How does a binder grip a surface that is both acidic and greasy? This site on a Pseudonocardia monooxygenase mixes carboxylates, which are costly to bury without partners, with hydrophobic side chains that favor being covered. The binder is a nanobody that approaches mainly through its CDR3 loop. All structures and outcomes here are computed, not measured.

Target: MTSTQKPQFGAATASSNMCGVTLMNNQIGYIVADILRGKEGVTVEEFPSMIRVDAKNVLIFDFDEITDIVGSEFDQTDFEEIMSTHYGRMVHFDDRTMLFANPEDAAEYIDFDLRPVD

Starting nanobody: QVQLVESGGGSVQAGGSLRLSCAASGSTSSIKTMAWFRQAPGKGREGVAVISRGTNYADAVKGRFTISQDNAKNTLYLQMNSLKPEDTAMYYCAALRSPLRGGRIPLAAVFDYWGQGTQVTVSS

Backbone model:
Amino acid sequence: MTSTQKPQFGAATASSNMCGVTLMNNQIGYIVADILRGKEGVTVEEFPSMIRVDAKNVLIFDFDEITDIVGSEFDQTDFEEIMSTHYGRMVHFDDRTMLFANPEDAAEYIDFDLRPVD
Amino acid sequence: QVQLVESGGGSVQAGGSLRLSCAASGSTSSIKTMAWFRQAPGKGREGVAVISRGTNYADAVKGRFTISQDNAKNTLYLQMNSLKPEDTAMYYCAALRSPLRGGRIPLAAVFDYWGQGTQVTVSS
């Protein structure tokens, strides 16, 4: 069920249980957005100059999944090239990035991922 | 890939006990955290217990349920004592490639692998 979703997600962007990113509207940005659109609690909104992705509680960028679809290696550097802005607490791994609405969820990983967040 | 297979579910009267098992196979060396979730009819999946560097439990099961694992057998356990009708649910084993502090049960969405579930029914 894809076309009958209520426009409630606009109101959800004001909620403390939401997180999200703005992605570049290039080929890779659209591919990543399409992958995320299929995930529970995720909404994708495309604008002429950018792509907004909002999620309830957590948004996960699985670099192995993206690599498989793009056809070439996608890593943290590639992710940073397509992400303009975000809201929520980011946790970075070699094989994925997780973005949490609740900082207590992110804190579970802090001792294991103490990389600078630019 | 990792496969998780739960067993040990069944029917029991309130006050009884059950022990659930979850056998992990495949690339099990990548697993750093394991957890039990449950889902009652018409409800979402809720965290029950997590084991990583530490353990944690949902408030509703603290003191009654114990999570443990046998790394030599790649098997996760959930010992469920003093069962109540509200414990009736499908119980799922889940695994995550990242270690955690264990201060809270992670959101279901972060888990990499899931089992098919085993039914637990507690009659009054």
């Amino acid at each position: 069920m894809t076309s009958t979703q209520k426009p409630q997600f606009g109101a959800a962007t004001a909620s403390s249980n939401m997180c999200g990113v703005t992605l570049m509207n290039n080929q890779i940005g659209y591919i990543v957005a399409d992958i995320l659109r299929g995930k529970e609690g995720v909404t994708v909104e495309e604008f002429p100059s950018m792509i907004r992705v909002d999620a309830k509680n957590v948004l996960i960028f699985d670099f192995d999944e993206i690599t498989d679809i793009v056809g070439s290696e996608f890593d943290q550097t590639d992710f940073e090239e397509i992400m303009s802005t975000h809201y929520g607490r980011m946790v970075h791994f070699d094989d994925r990035t997780m973005l949490f609405a609740n900082p207590e969820d992110a804190a579970e990983y802090i001792d294991f991922d103490l990389r600078p967040v630019d | 890939q990792v496969q998780l297979v739960e067993s040990g579910g069944g029917s029991v009267q309130a006050g009884g006990s059950l022990r659930l098992s979850c056998a992990a196979s495949g690339s099990t060396s990548s697993i750093k955290t394991m957890a039990w979730f449950r889902q009652a009819p018409g409800k979402g999946r809720e965290g029950v217990a997590v084991i990583s560097r530490g353990t944690n439990y949902a408030d509703a099961v603290k003191g009654r349920f114990t999570i443990s694992q046998d790394n030599a057998k790649n098997t996760l356990y959930l010992q469920m004592n003093s069962l109540k009708p509200e414990d009736t649910a499908m119980y799922y084993c889940a695994a995550l490639r990242s270690p955690l502090r264990g201060g809270r049960i992670p959101l279901a969405a972060v888990f990499d692998y899931w089992g098919q579930g085993t039914q637990v029914t507690v009659s009054s």

Numbering is sequential along each chain, not by an antibody scheme. Substitutions are always in the binder, and each step modifies the incumbent, the best design so far.

## Step 1: Positions 53, 100, 101 and 107

The substitutions are R to I at position 53, L to I at 100, R to Y at 101 and L to H at 107. Binder R53 has no steady contact, L100 and R101 lie against target E108, and L107 covers target V58 and F100. The variant loses much of its predicted affinity. No reliable pose emerges to show why.

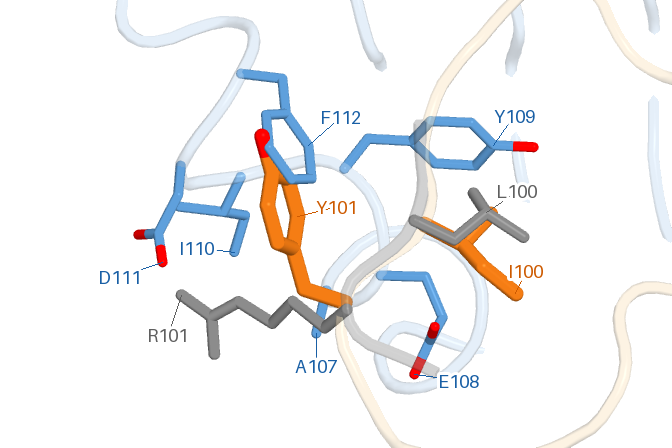
R to Y at 101 and L to I at 100, overlaid on the earlier pose near target E108 and Y109, with old side chains gray, new ones orange and target residues blue. Here and below, any dashes link polar atoms that lie close in one sampled model; the text follows the consensus of the predictions, so the two can differ.

## Step 2: Positions 96, 104, 107 and 110

Next come L to F at position 96, R to Y at 104, L to M at 107 and V to I at 110. Binder R104 forms salt bridges with target E104 and D105, while V110 rests on target M98 and F100. Introduced into the incumbent, these produce a large predicted loss in binding. The pose is uncertain, though tyrosine cannot replace those salt bridges.

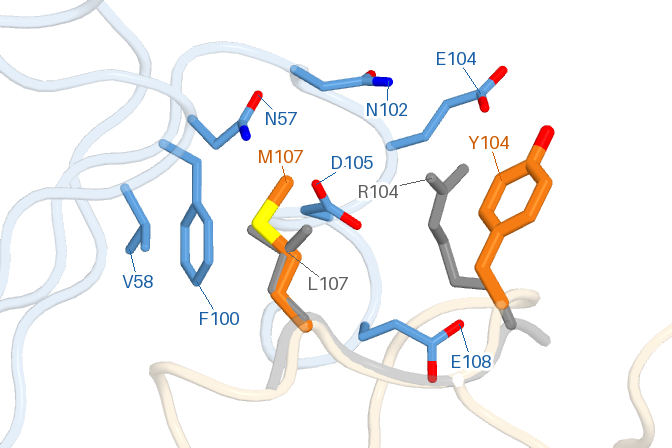
L to M at 107 and R to Y at 104, overlaid on the earlier pose near target F100, E104 and D105.

## Step 3: Position 100

Binder L100 packs against target E108 and Y109. With L to E at position 100, the modelled hold loosens. The glutamate keeps both neighbors but probably repels E108, and binder R101 loses a backbone hydrogen bond to that residue.

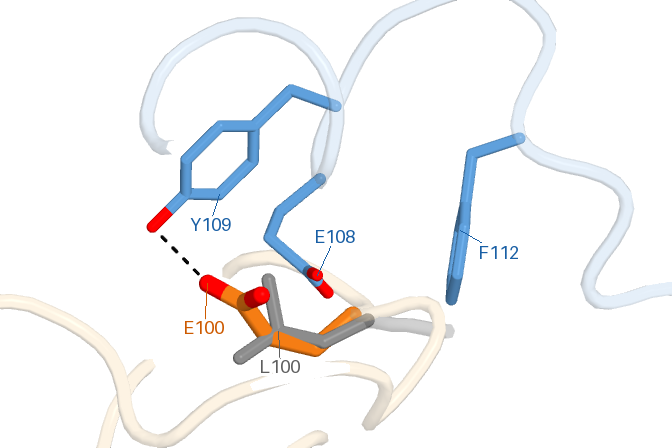
L to E at 100, beside target E108, Y109 and F112.

## Step 4: Position 99

P to I at position 99 replaces a proline that only grazes target E108 and Y109. The computed verdict is an impaired binder. Isoleucine merely brushes E108, and the same R101 hydrogen bond disappears. Proline's rigid ring may help shape the loop.

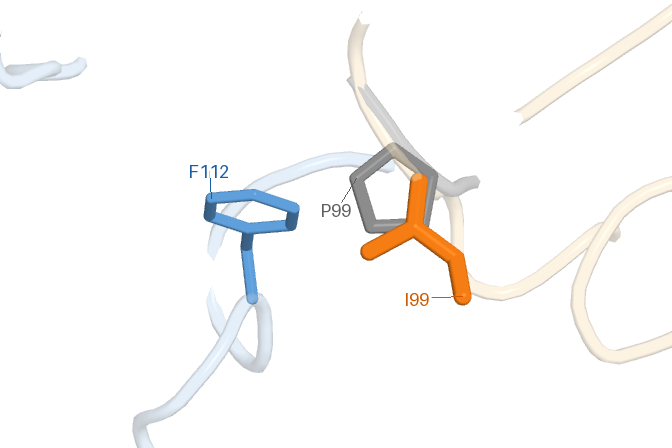
P to I at 99, beside target F112.

## Step 5: Positions 53, 97, 98 and 103

This step combines R to A at position 53, R to I at 97, S to Y at 98 and G to N at 103. Binder R97 pairs with target D95 but sits near the like-charged R96. Binder S98 touches target F93 and Y109 and hydrogen-bonds to R96.

In silico, affinity improves greatly, and all four carry forward. Binder Y98 packs against target F93 and R96 and hydrogen-bonds to D95, while binder D112 gains a salt bridge with R96. Aromatic packing and relief of repulsion may both contribute, but neither is isolated.

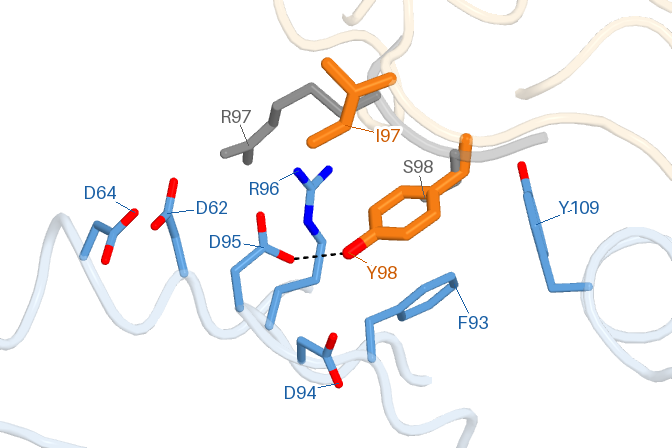
S to Y at 98 and R to I at 97, near target F93, D95 and R96.

## Step 6: Position 101

R to I at position 101 removes an arginine that hydrogen-bonds to target A107 and E108 and lies against D111 and F112. This is expected to weaken binding sharply. Isoleucine keeps the main-chain bond to E108 but loses A107, D111 and F112, suggesting that length and polarity matter.

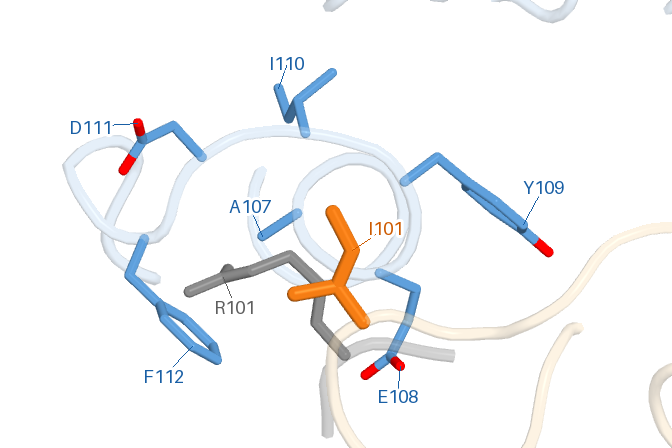
I replacing R at 101, among target A107 through F112.

## Step 7: Position 101 again

R to Q at position 101 puts a neutral, polar group in the same spot. The variant loses affinity heavily in the prediction, and has no dependable pose. Polarity alone seems insufficient.

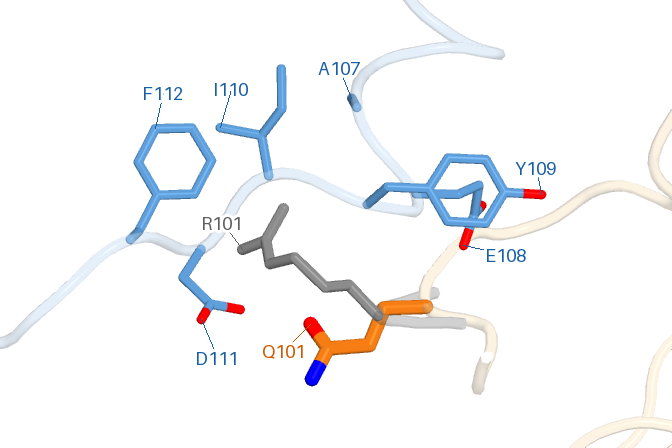
R to Q at 101, overlaid on the earlier pose near target E108, D111 and F112.

## Step 8: Positions 97, 98, 103 and 108

I to R at position 97 and N to G at 103 restore starting residues, alongside Y to P at 98 and A to D at 108. Of the outgoing residues, only Y98 makes substantial contact, with target F93, D95 and R96. Together they produce a steep loss in computed binding. The pose is unresolved, but proline lacks tyrosine's reach and hydroxyl.

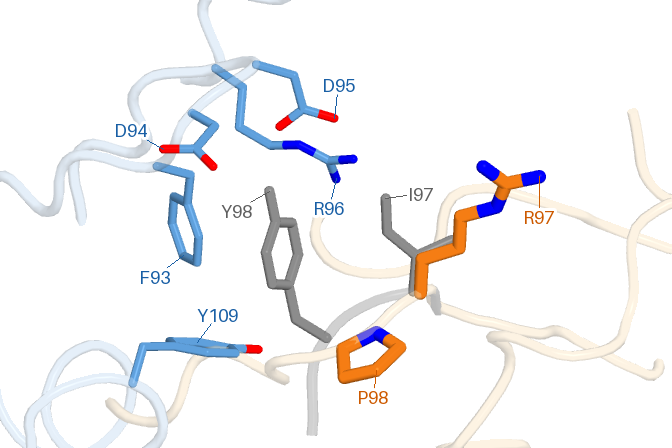
Y to P at 98 and I to R at 97, overlaid on the earlier pose near target F93, D95 and R96.

## Step 9: Positions 102, 104, 110 and 112

Here we have G to H at position 102, R to K at 104, V to W at 110 and D to Q at 112. The old residues contact target E108, the E104/D105 pair, the M98/F100 patch and R96, respectively. The predicted hold loosens drastically, with no trustworthy pose. Crowding by tryptophan and a lost salt bridge to R96 are possible causes.

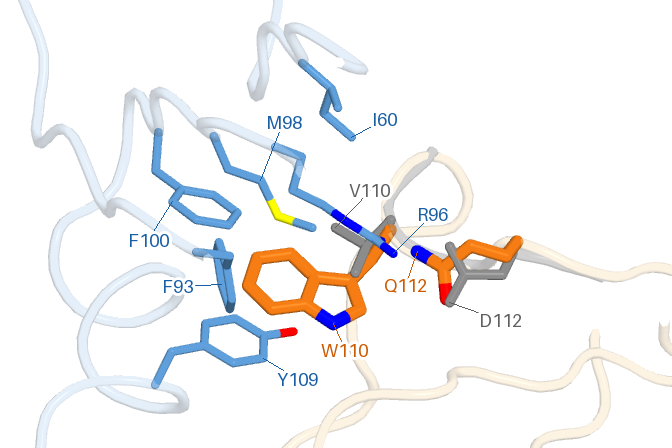
V to W at 110 and D to Q at 112, overlaid on the earlier pose near target R96, M98 and F100.

## Step 10: Position 56

N to Y at position 56 changes a CDR2 residue with no steady target contact. The modelled verdict is an improved binder, which becomes the incumbent. The tyrosine makes no lasting contact either. Binder A53 now meets target F112, while other contacts fade, so the gain has no clear explanation.

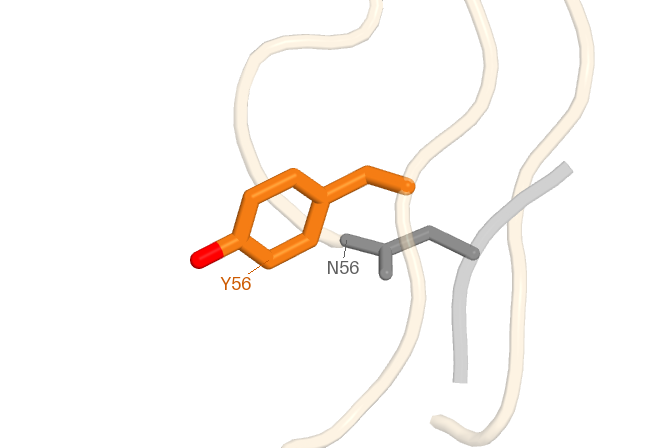
N to Y at 56, with no target residue close enough to draw.

## Step 11: Positions 96, 98, 103 and 107

The substitutions are L to I at position 96, Y to T at 98, N to R at 103 and L to E at 107. Binder Y98 now also reaches target L114 through P116, and L107 covers target N57, V58, F100 and D105. In silico, affinity falls far below the incumbent's. Binder T98 touches only target Y109, and both E107 and V110 lose target F100. Reduced hydrophobic cover is a likely factor.

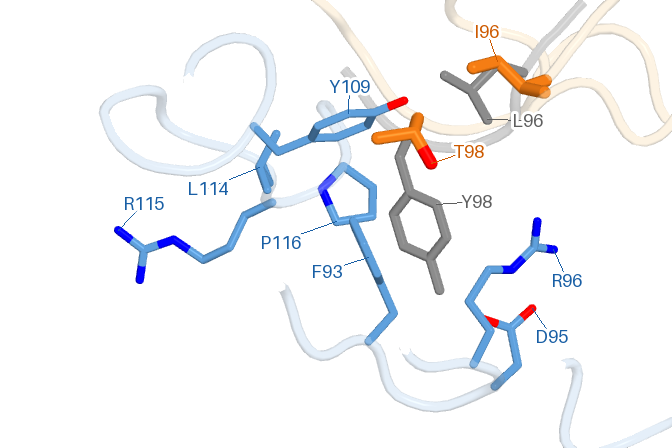
Y to T at 98 and L to I at 96, near target F93, R96 and Y109.

## Step 12: Positions 96, 100, 101 and 107

This step tries L to Y at position 96, L to G at 100, R to K at 101 and L to R at 107. Binder L100 packs against target Y109, R101 now pairs with target D111, and L107 covers target F100. The set is expected to weaken binding severely. No credible pose results, though trading two packed leucines for glycine and a charge could be costly.

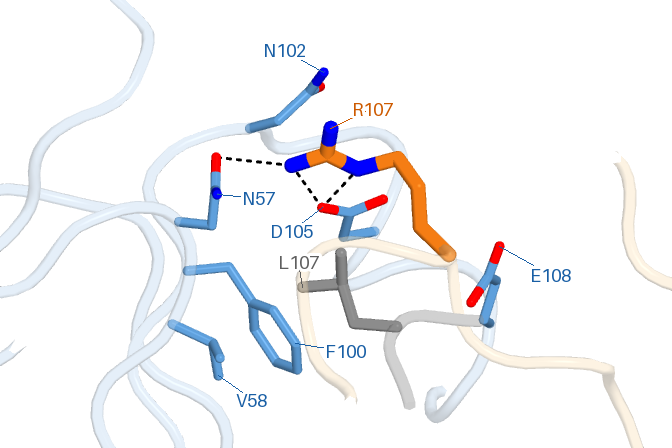
L to R at 107, overlaid on the earlier pose near target V58, F100 and D105.

## Step 13: Positions 30, 100 and 107

S to V at position 30 joins L to F at 100 and L to Y at 107. The serine skims target V117, and the leucines cover target E108/Y109 and the patch around V58. The variant gains predicted affinity, and all three are kept.

Both rings preserve the leucines' contacts, and binder Y107 adds a hydrogen bond to target D105. Binder V110 reaches target I60, while V30 has no steady partner. Tyrosine plausibly suits a greasy patch with an acidic rim, though the credit cannot be divided.

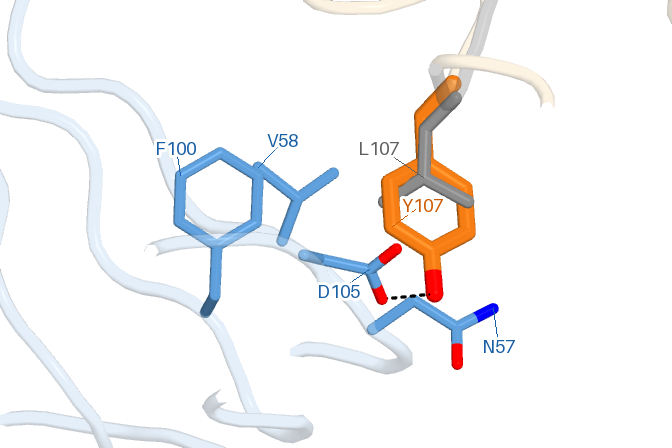
L to Y at 107, against target N57, V58, F100 and D105.

## Step 14: Positions 98, 100, 102 and 107

Next are Y to H at position 98, F to Y at 100, G to L at 102 and Y to L at 107. The outgoing tyrosines hydrogen-bond to target D95 and D105, and the other two flank target E108. Introduced into the incumbent, the set produces a large modelled loss in binding. Most contacts survive, but the bond to D105 and the packing on target I60 vanish, which may explain part of it.

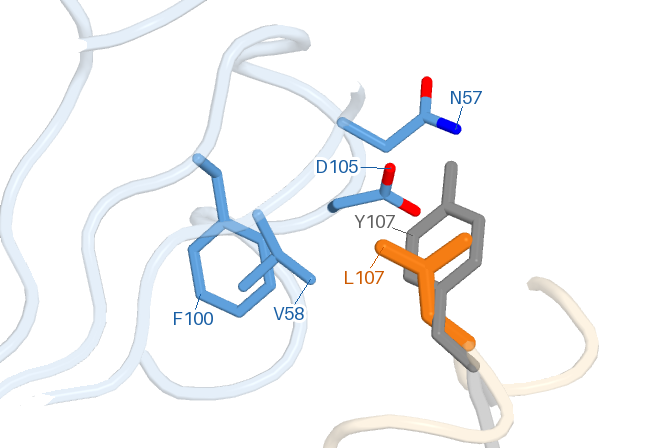
Y to L at 107, against target V58, F100 and D105.

## Step 15: Positions 97, 100, 101 and 102

This step makes I to S at position 97, F to L at 100, R to K at 101 and G to R at 102. The last three sites surround target E108, and R101 also bonds to the backbone of target I110 and D111. The computed hold becomes much looser. Lysine keeps the D111 salt bridge but not those backbone bonds, and binder positions 102 and 103 lose their bonds to E108. Charge alone apparently cannot preserve this network.

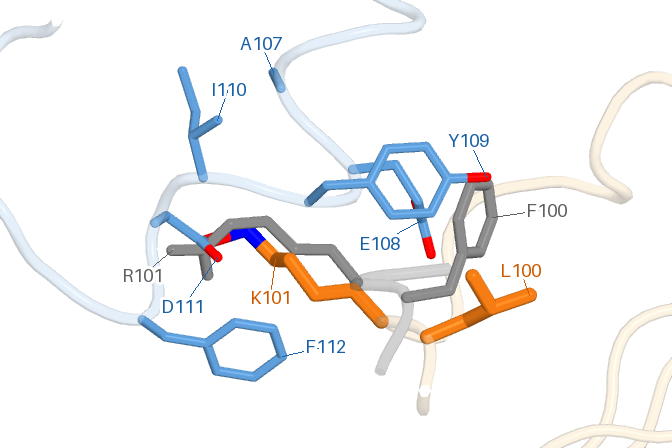
R to K at 101 and F to L at 100, near target E108, Y109 and D111.

## Step 16: Position 101 with a ring

R to H at position 101 replaces the arginine spanning target E108 to F112. The predicted verdict is a badly impaired binder. Histidine retains only the main-chain bond to E108, and binder G102 and N103 lose theirs. It is probably too short and too weakly charged.

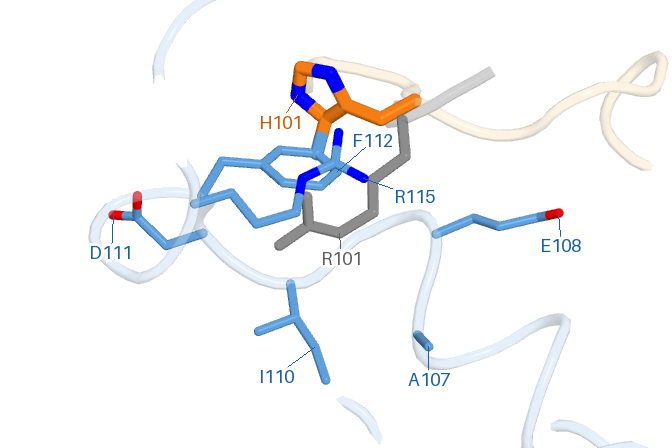
R to H at 101, near target E108, D111 and F112.

## Step 17: Positions 98, 102, 103 and 104

The substitutions are Y to I at position 98, G to R at 102, N to V at 103 and R to E at 104. The old residues bond to target D95, E108, E104 and D105. In silico, affinity declines steeply. Those bonds all disappear, and the new glutamate sits near target E108, where repulsion likely adds to the cost.

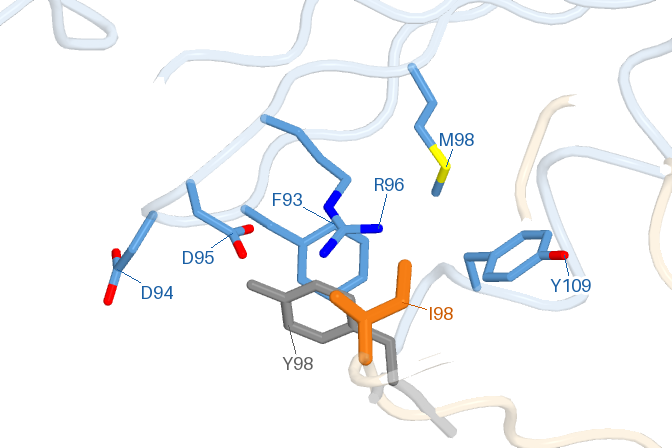
Y to I at 98, near target F93, R96, M98 and Y109.

## Step 18: Position 104

R to V at position 104 alone removes the arginine paired with target E104 and D105. It is expected to weaken binding greatly. The nanobody adopts a different pose, with the valine against target R37, suggesting that the salt bridges help set its orientation.

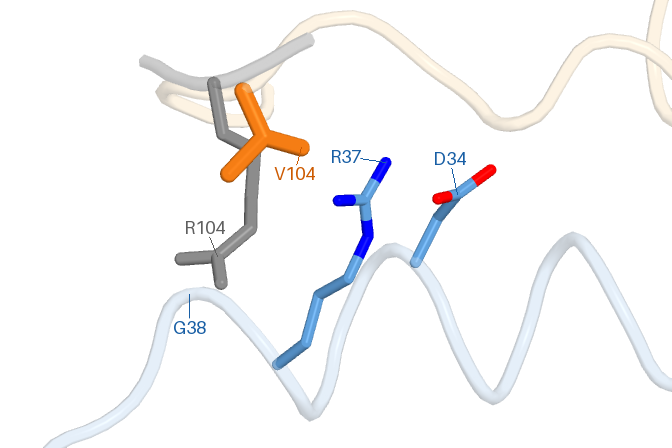
R to V at 104, with the old binder overlaid on the new pose near target D34, R37 and G38.

## What this target wants

The best design comes from step 13 and retains the substitutions of steps 5 and 10. It has a confidently modelled interface and is predicted to bind far better than the start.

Final nanobody: QVQLVESGGGSVQAGGSLRLSCAASGSTSVIKTMAWFRQAPGKGREGVAVISAGTYYADAVKGRFTISQDNAKNTLYLQMNSLKPEDTAMYYCAALIYPFRGNRIPYAAVFDYWGQGTQVTVSS

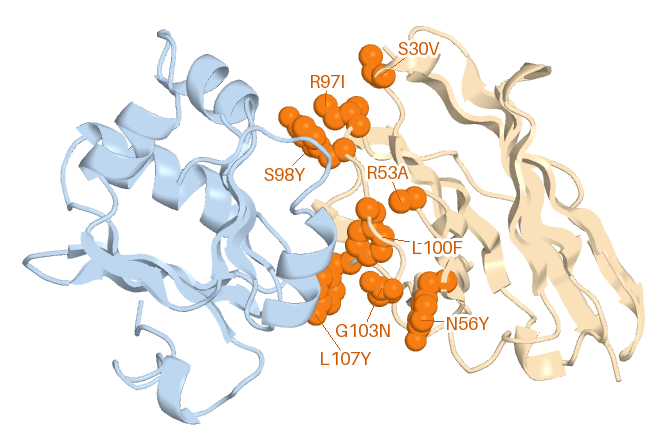
The final complex, with the target pale blue, the binder pale orange and side chains that differ from the start as orange spheres.

The predictions most clearly favor two binder arginines: R101 for target D111 and the nearby backbone, and R104 for target E104 and D105. Between them, the binder's backbone hydrogen-bonds to target E108, and binder P99 may brace the loop.

With support only from combined substitutions, they also favor aromatics: binder Y98 by target F93 and D95, binder F100 against target Y109, and binder Y107 by target V58, F100 and D105. Binder V110 covers target I60 and M98, and binder D112 pairs with target R96. Tyrosine at binder position 56 helps for unclear reasons.

The predictions argue against replacing either arginine, placing an acid near target E108, or shrinking or charging the residues that cover the hydrophobic patches.